User: Which surface of the target does this nanobody cover? The target is a winged helix-turn-helix domain-containing protein from Amycolatopsis.

Target sequence: MTDVIERTPSQEPVVRVQGLEMNLRTGKVRLRGEAVHLTPTEFRLLRMLMLNPNRVSPGWLLERALGGDSRKVRFYVGRLRRKLGDRHHVLIRTAHGAGYRLAGRTASP

Starting nanobody: QVQLVESGGGLVQAGGSLRLSCAASGYSISNLSFGWYRQAPGKERELVAGILDTGSITYYADSVKGRFTISRDNAKNTVYLQMNSLKPEDTAVYYCAAVDTRGAGGSYWGQGTQVTVSS

Predicted starting complex, target first:
């Protein structure tokens, strides 16, 4: 029975970092399999961080992306940390005076 | 250790031009994102322009858009700020700042260069 060629599934554009999973097409986010509901601004911020894992996004870049200032960035980083259970700031790391990065392994959960 | 040294400041008449340079040593700028900041007396330091380590994205404050251009030259390990159509309100100390985008990150600042625009 040879059927492999006819229905090759589309590869999902999914990004994974330290148990966090984001589907770039649908915008669905999961943490260790549990759905996480994000506002559009929270999603935009997390997406930037997840697309550049372990890489510091400068503060000025995040301000531009959110259409605000450093206070707005700090506010939404705080909201993301709470929604992701990141109470010890080990997933979303502050690079003092520089910006923020998403820390963790990029391997599958 | 990353060190940043600004140069190219000075006194210029309104409408004139200056090119600021930020020479980096101790590390390749290919791994650094840069911002140019300025601080006038009695005012808070403000971001004027930014450029990512890849060079793919630049940013300009509204007050300088169309007049200032940030650029990078990885071969010379230097970042530039071309300032055209200068106005007296551009008078400030200009600082180059870098963010190391790898690992835990880090930020580095130069000591600044004075730009004075006279009417």

Expert: It covers a largely hydrophobic patch of target Val56, Pro58, Trp60, Leu61 and Ala98, flanked by Arg55 and Arg64, using its CDR2 and CDR3 loops and framework Leu47. Numbering is sequential along each chain. All structures and outcomes here are computed, and none is confirmed by experiment.

User: Binder Gly105, in CDR3, only grazes target Val56. Is the Gly105 to Asp mutant an improvement over the starting design?

Expert: Yes, a predicted improvement, and it becomes the incumbent, the design that subsequent swaps build on. Asp105 rests against target His96 and hydrogen-bonds to its backbone. Binder Gly106 also gains a backbone bond to His96, and binder Val99 meets target Pro58. These contacts probably anchor CDR3.

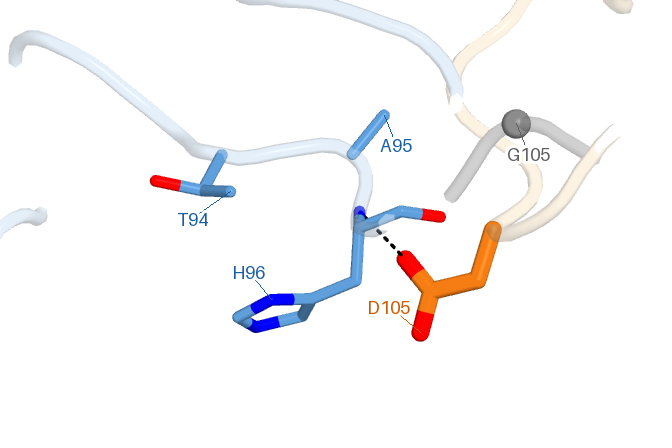
Gly105 to Asp near target Thr94, Ala95 and His96, with the old binder laid onto the new pose (old residue gray, new orange, target blue). Only one of the repeated predictions is pictured each time, with dashes for its possible hydrogen bonds; the description keeps to bonds found in a majority of the models.

User: In CDR2, binder Tyr59 lies against target Trp60 and Arg64, hydrogen-bonding to the latter. How does Tyr59 to Asp alter the interaction?

Expert: The predicted interaction is diminished. Aspartate reaches both residues and forms a salt bridge with Arg64, but that apparently cannot replace a broad aromatic face.

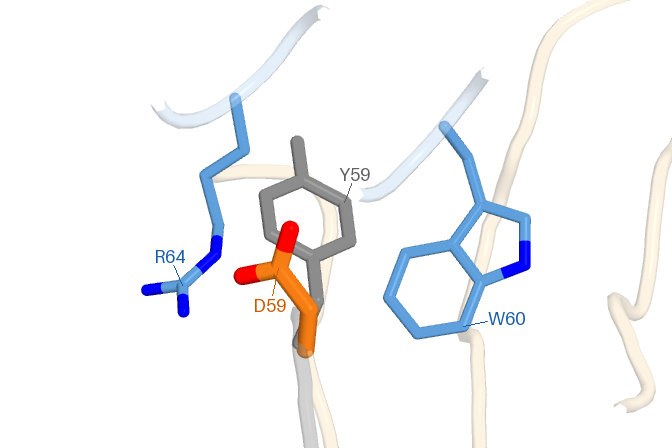
Tyr59 to Asp beside target Trp60 and Arg64.

User: Say we swap binder Asp105 to Val, where it holds target His96. Gain, loss, or no real change?

Expert: A large predicted loss. Valine finds no lasting partner and the pose shifts. Binder Phe34 and Val99 pick up target Trp60 and Val56 respectively, but binder Gly106 releases His96 and binder Leu52 leaves target Leu61. Valine's side chain cannot accept a hydrogen bond, which likely unseats the loop.

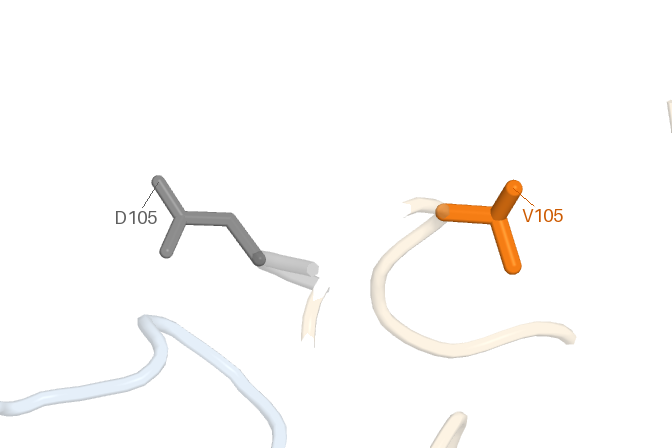
Asp105 to Val, with the old binder laid onto the new pose.

User: Binder Asp53, in CDR2, forms a salt bridge with target Arg55, and binder Gly106 bonds to target His96. Is Asp53 to Ser with Gly106 to Ser an improvement?

Expert: No, a large predicted step backward. No reliable pose emerges, so there are no new contacts to read, and neither swap can be singled out.

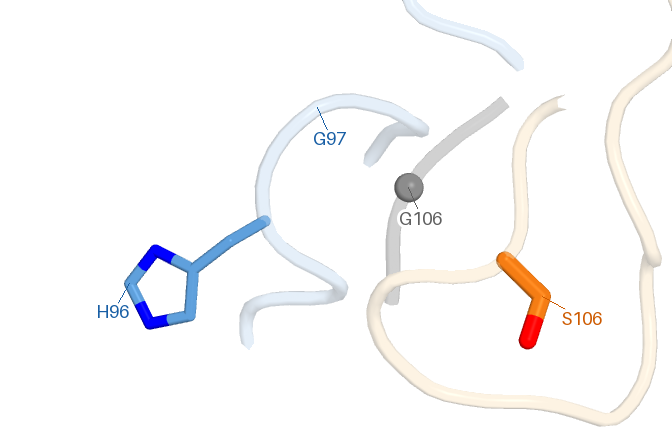
Gly106 to Ser near target His96 and Gly97, with the mutant laid onto the earlier pose.

User: Binder Ser33, in CDR1, brushes target Pro58. How does Ser33 to Val alter the interaction, alongside Asp53 to Gln at the bridge to target Arg55?

Expert: It is greatly diminished in the prediction, and the binder's placement is uncertain. Either the added branching or the lost charge could contribute.

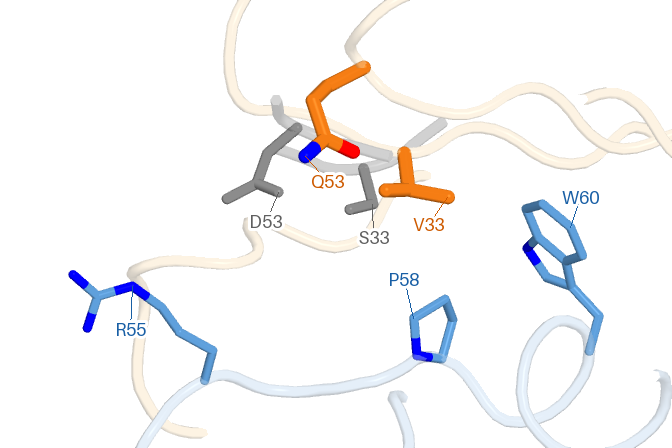
Ser33 to Val and Asp53 to Gln with target Arg55, Pro58 and Trp60.

User: Suppose we swap binder Asp105 to Leu at its contact with target His96. Gain, loss, or no real change?

Expert: A large computed loss. Leucine makes no stable contact, binder Gly106 loses its bond to His96, and binder Leu52 parts from target Leu61. As with valine, a hydrophobic group seems a poor substitute for a hydrogen-bond acceptor.

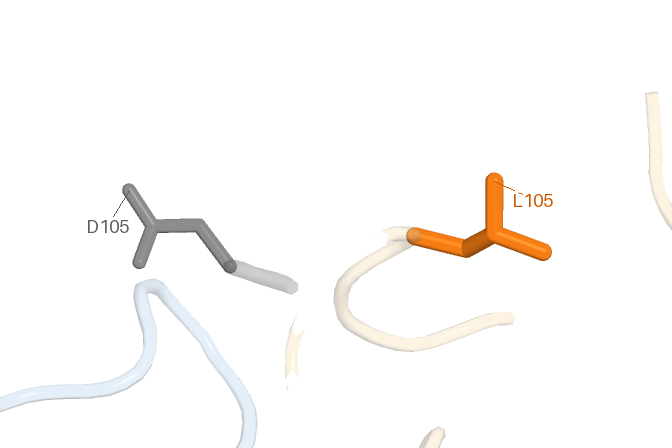
Asp105 to Leu, with the old binder laid onto the new pose.

User: In CDR3, binder Val99 sits against target Pro58 and Ala98, while binder Gly106 bonds to target His96. Does Val99 to Tyr with Gly106 to Phe improve on the incumbent?

Expert: No, it is predicted to be far worse, with no dependable pose. Two aromatic rings may crowd a closely fitting loop, though their effects cannot be separated.

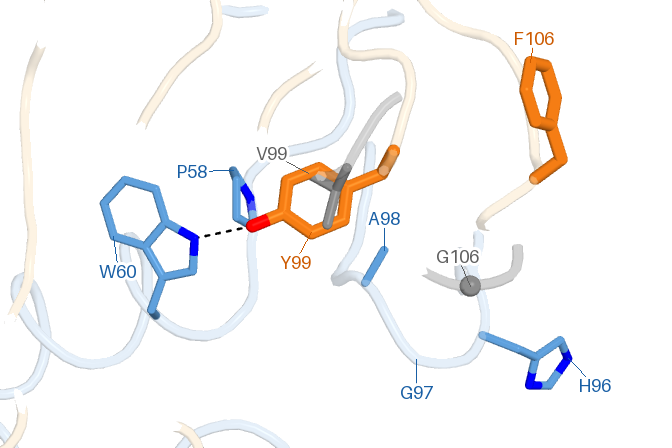
Val99 to Tyr and Gly106 to Phe near target Pro58, Trp60, His96 and Ala98.

User: How does Tyr59 to Asp with Gly106 to Lys alter things? The binder's tyrosine touches target Trp60 and Arg64, and its glycine bonds to target His96.

Expert: The modelled interaction is sharply diminished. Asp59 again bridges to Arg64, but Lys106 merely skims target Ala98, and both it and binder Asp105 lose His96. Since Asp59 alone costs less, lysine probably adds damage by dislodging CDR3.

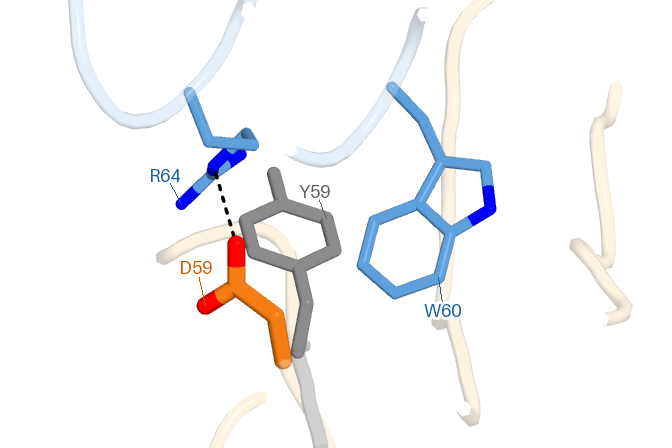
Tyr59 to Asp in the double mutant, beside target Trp60 and Arg64.

User: Binder Thr101, in CDR3, pairs backbone to backbone with target Val56. Is Thr101 to Arg a gain, a loss, or no real change?

Expert: A predicted loss. Arginine keeps that pairing and adds another hydrogen bond to the Val56 backbone, but brings positive charge close to target Arg55. Repulsion plausibly outweighs the extra bond.

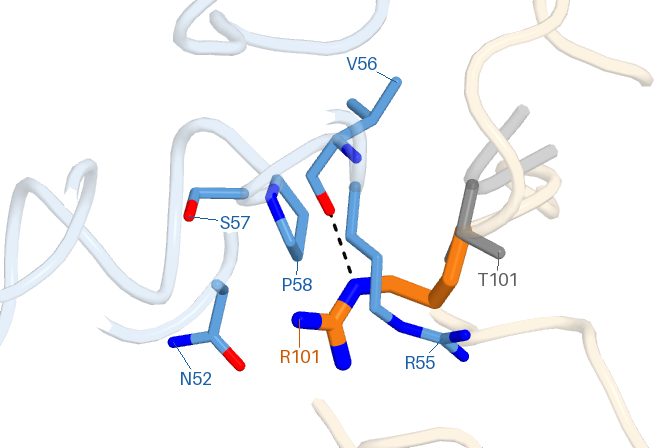
Thr101 to Arg near target Asn52, Arg55, Val56 and Pro58.

User: Is Asp53 to Val with Tyr59 to Asn an improvement? These replace the binder's bridge to target Arg55 and its ring against target Trp60 and Arg64.

Expert: No, a large step backward in the prediction. Val53 hardly reaches Arg55. Asn59 keeps both neighbours but loses the hydrogen bond to Arg64, which now bonds to the backbone of binder Tyr60. Both swaps may thin the interface.

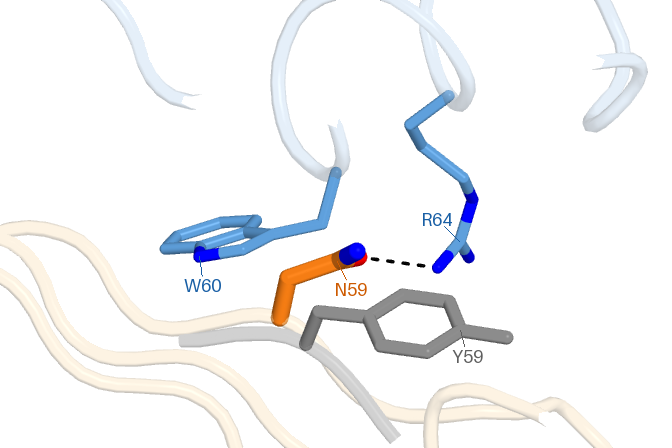
Tyr59 to Asn beside target Trp60 and Arg64.

User: Binder Val99 touches target Pro58 and Ala98, and binder Thr101 pairs with target Val56. What does Val99 to Ser with Thr101 to Trp do to the interaction?

Expert: It is predicted to be greatly diminished, leaving no trustworthy pose. Lost hydrophobic contact and added bulk are both possible causes.

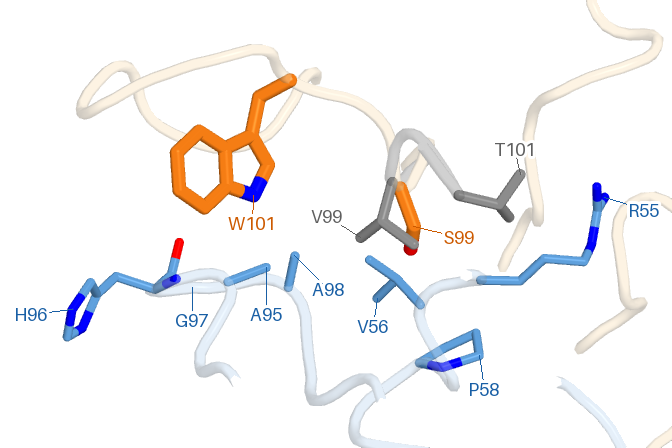
Val99 to Ser and Thr101 to Trp near target Arg55, Val56, Pro58 and Ala98, with the mutant laid onto the earlier pose.

User: Say we swap only binder Asp53 to Ile, at the bridge to target Arg55. Gain, loss, or no real change?

Expert: A large predicted loss. Isoleucine has no consistent target contact, although binder Asn31 picks up a hydrogen bond to Arg55. A branched aliphatic side chain seems unable to engage this arginine.

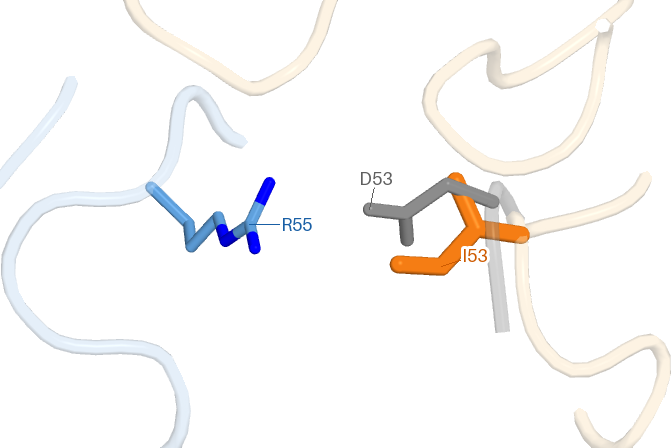
Asp53 to Ile beside target Arg55.

User: In CDR3, binder Asp100 grazes target Val56, and binder Gly103 lightly touches target Val56, Ala95 and Arg101. Is Asp100 to Trp with Gly103 to Tyr an improvement?

Expert: No, a major predicted setback, without a credible pose. The large rings might disturb the loop's shape, but no contacts are available to confirm that.

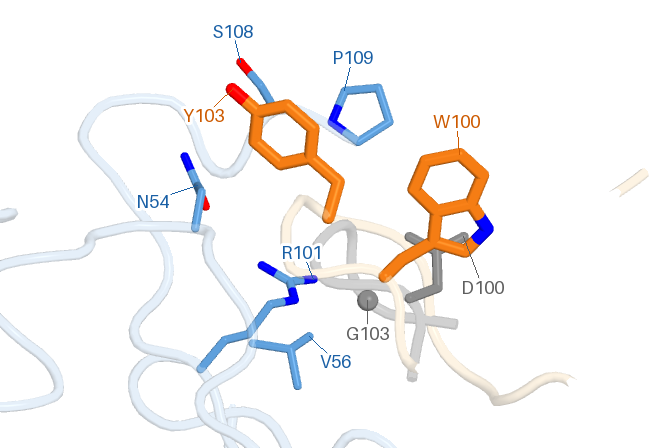
Asp100 to Trp and Gly103 to Tyr near target Asn54, Val56 and Arg101.

User: How does Asp53 to His with Thr101 to Ser alter the interaction? The binder's aspartate bridges to target Arg55, and its threonine pairs with target Val56.

Expert: The predicted interaction is enhanced, and both swaps join Asp105 in the incumbent. His53 and Ser101 both lie against Arg55 and the Val56 pairing survives, although binder Leu52 leaves target Trp60 and Leu61. A close fit around the arginine can apparently replace the salt bridge, but neither swap can take sole credit.

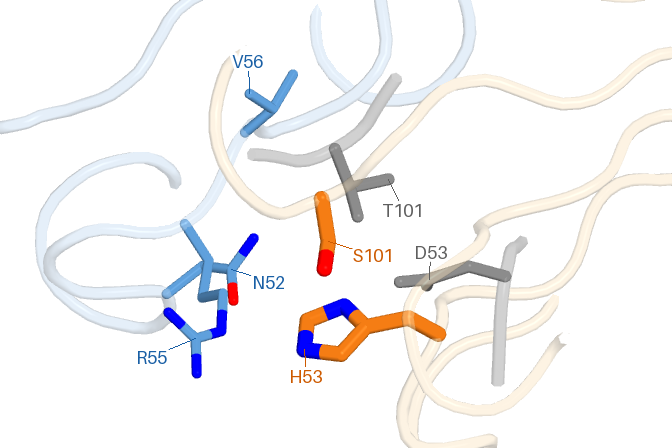
Asp53 to His and Thr101 to Ser with target Asn52, Arg55 and Val56.

User: In CDR2, binder Ile51 skims target Trp60, while binder Tyr59 rests on target Trp60 and Arg64. Is Ile51 to Lys with Tyr59 to Phe a gain, a loss, or no real change?

Expert: No real change is predicted, so the incumbent stays. Lys51 remains marginal and Phe59 keeps both contacts, suggesting that the ring matters more than its hydroxyl.

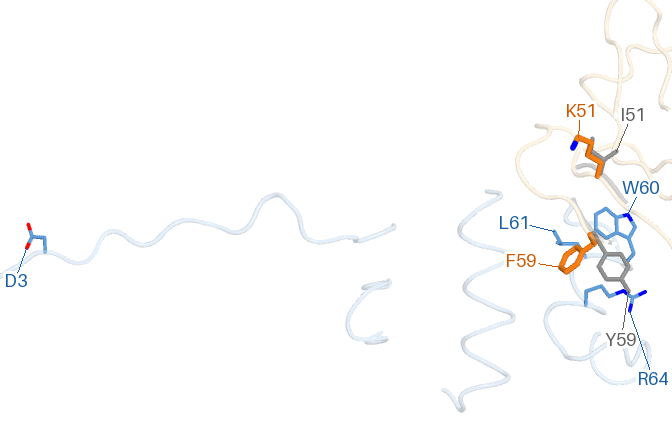
Ile51 to Lys and Tyr59 to Phe with target Asp3, Trp60, Leu61 and Arg64.

User: Binder Phe34, in CDR1, and Ile51 each just reach target Trp60. Is Phe34 to Val with Ile51 to Val an improvement?

Expert: No, it is predicted to be on par, and neither swap is kept. Binder His53 gains a hydrogen bond to target Asn52, but both valines only brush Trp60, which may be why little changes.

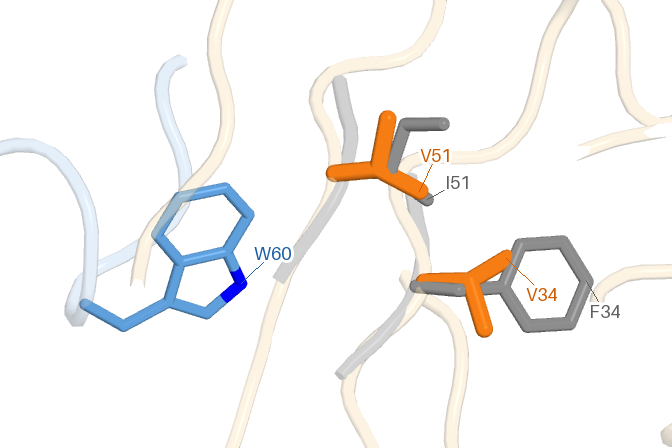
Phe34 to Val and Ile51 to Val near target Trp60.

User: How does Tyr59 to Lys with Gly106 to Leu alter the interaction? The binder's ring meets target Trp60 and Arg64, and its glycine bonds to target His96.

Expert: The computed interaction is severely diminished, and the pose is unresolved. Lysine may repel Arg64 and leucine may crowd CDR3, though both explanations are conjecture.

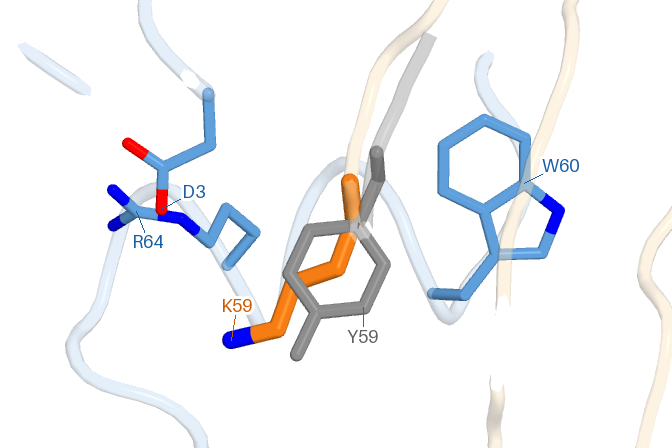
Tyr59 to Lys near target Asp3, Trp60 and Arg64, with the mutant laid onto the earlier pose.

User: In CDR2, binder Leu52 now touches target Asn52 and Pro58, while binder Ile51 grazes target Trp60. Say we combine Ile51 to Val with Leu52 to Ile. Gain, loss, or no real change?

Expert: A predicted gain, and both swaps enter the incumbent. Ile52 sits against Pro58 and Trp60, while Val51 stays peripheral. Binder Ser56 and Thr58 form backbone bonds with target Arg7 and Ile5 respectively, and binder Ile57 moves from target Leu61 to Val4. Together, the swaps seem to align CDR2 with the target's N-terminal segment.

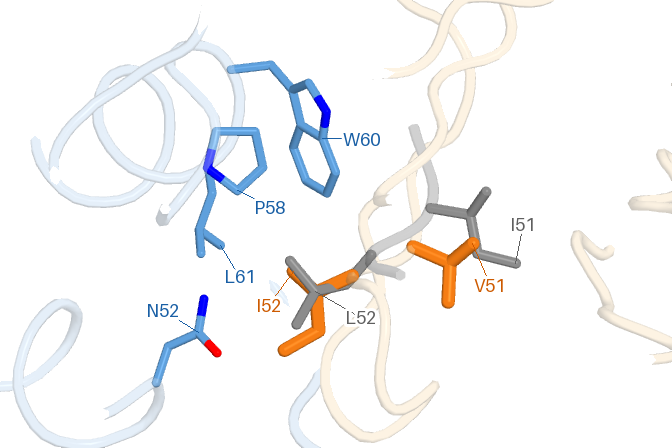
Ile51 to Val and Leu52 to Ile with target Asn52, Pro58, Trp60 and Leu61.

User: Binder Gly103 lightly touches target Val56 and Ala95. Is Gly103 to Ser an improvement over the incumbent?

Expert: No, a predicted step backward. Serine makes the same faint contacts, so these do not explain it. The loop may need a backbone shape that glycine adopts more easily.

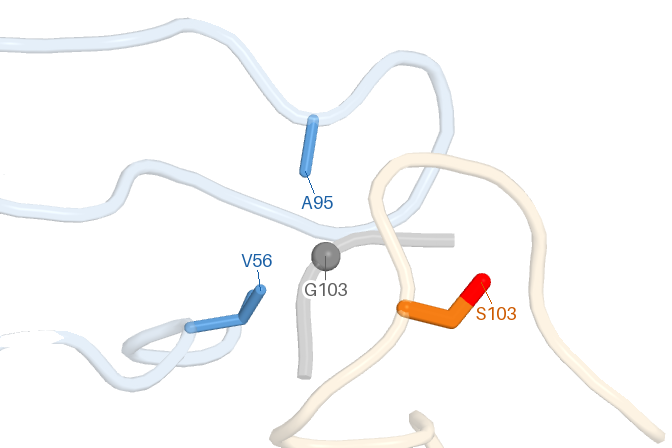
Gly103 to Ser near target Val56 and Ala95.

User: Which design comes out best, and what does this target want from a binder?

Expert: The best carries Ile51 to Val, Leu52 to Ile, Asp53 to His, Thr101 to Ser and Gly105 to Asp. It is predicted to bind far better than the starting nanobody, with a confidently modelled interface.

Final nanobody: QVQLVESGGGLVQAGGSLRLSCAASGYSISNLSFGWYRQAPGKERELVAGVIHTGSITYYADSVKGRFTISRDNAKNTVYLQMNSLKPEDTAVYYCAAVDSRGADGSYWGQGTQVTVSS

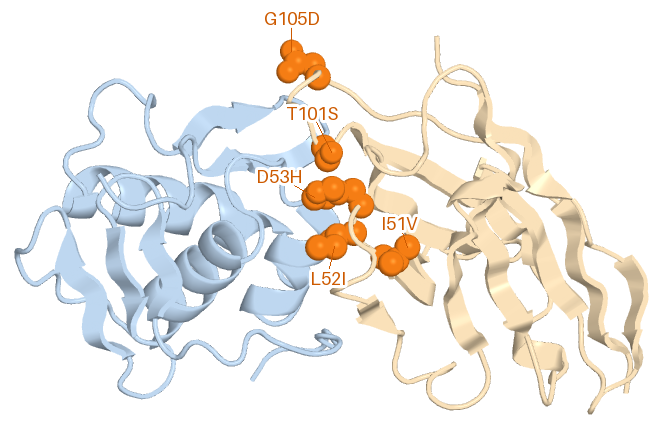
The whole final complex, with the target pale blue, the binder pale orange and the side chains that differ from the start as orange spheres.

In CDR3, the predictions favor aspartate at binder position 105 and glycine at 106, both hydrogen-bonded to the backbone of target His96. Every mutant replacing Gly106 fares much worse, though each carries a second swap. Binder Gly103 is also worth keeping.

Over target Pro58, Trp60 and Ala98, the favored design places aliphatic side chains from binder Leu47, Ile52 and Val99. An aromatic ring at binder position 59 suits target Trp60 and Arg64. Binder His53 and Ser101 work as a pair around target Arg55, preserving the backbone bond to target Val56, while binder Val51 and Ile52 together accompany backbone pairing with target Ile5 and Arg7.

The predictions disfavor aliphatic side chains at binder positions 53 and 105, arginine at 101, and trading the ring at 59 for aspartate, even with a salt bridge in return. Double swaps that bring large aromatics into CDR3 also fare poorly, suggesting that this loop is best served by compact side chains that let its backbone reach the target.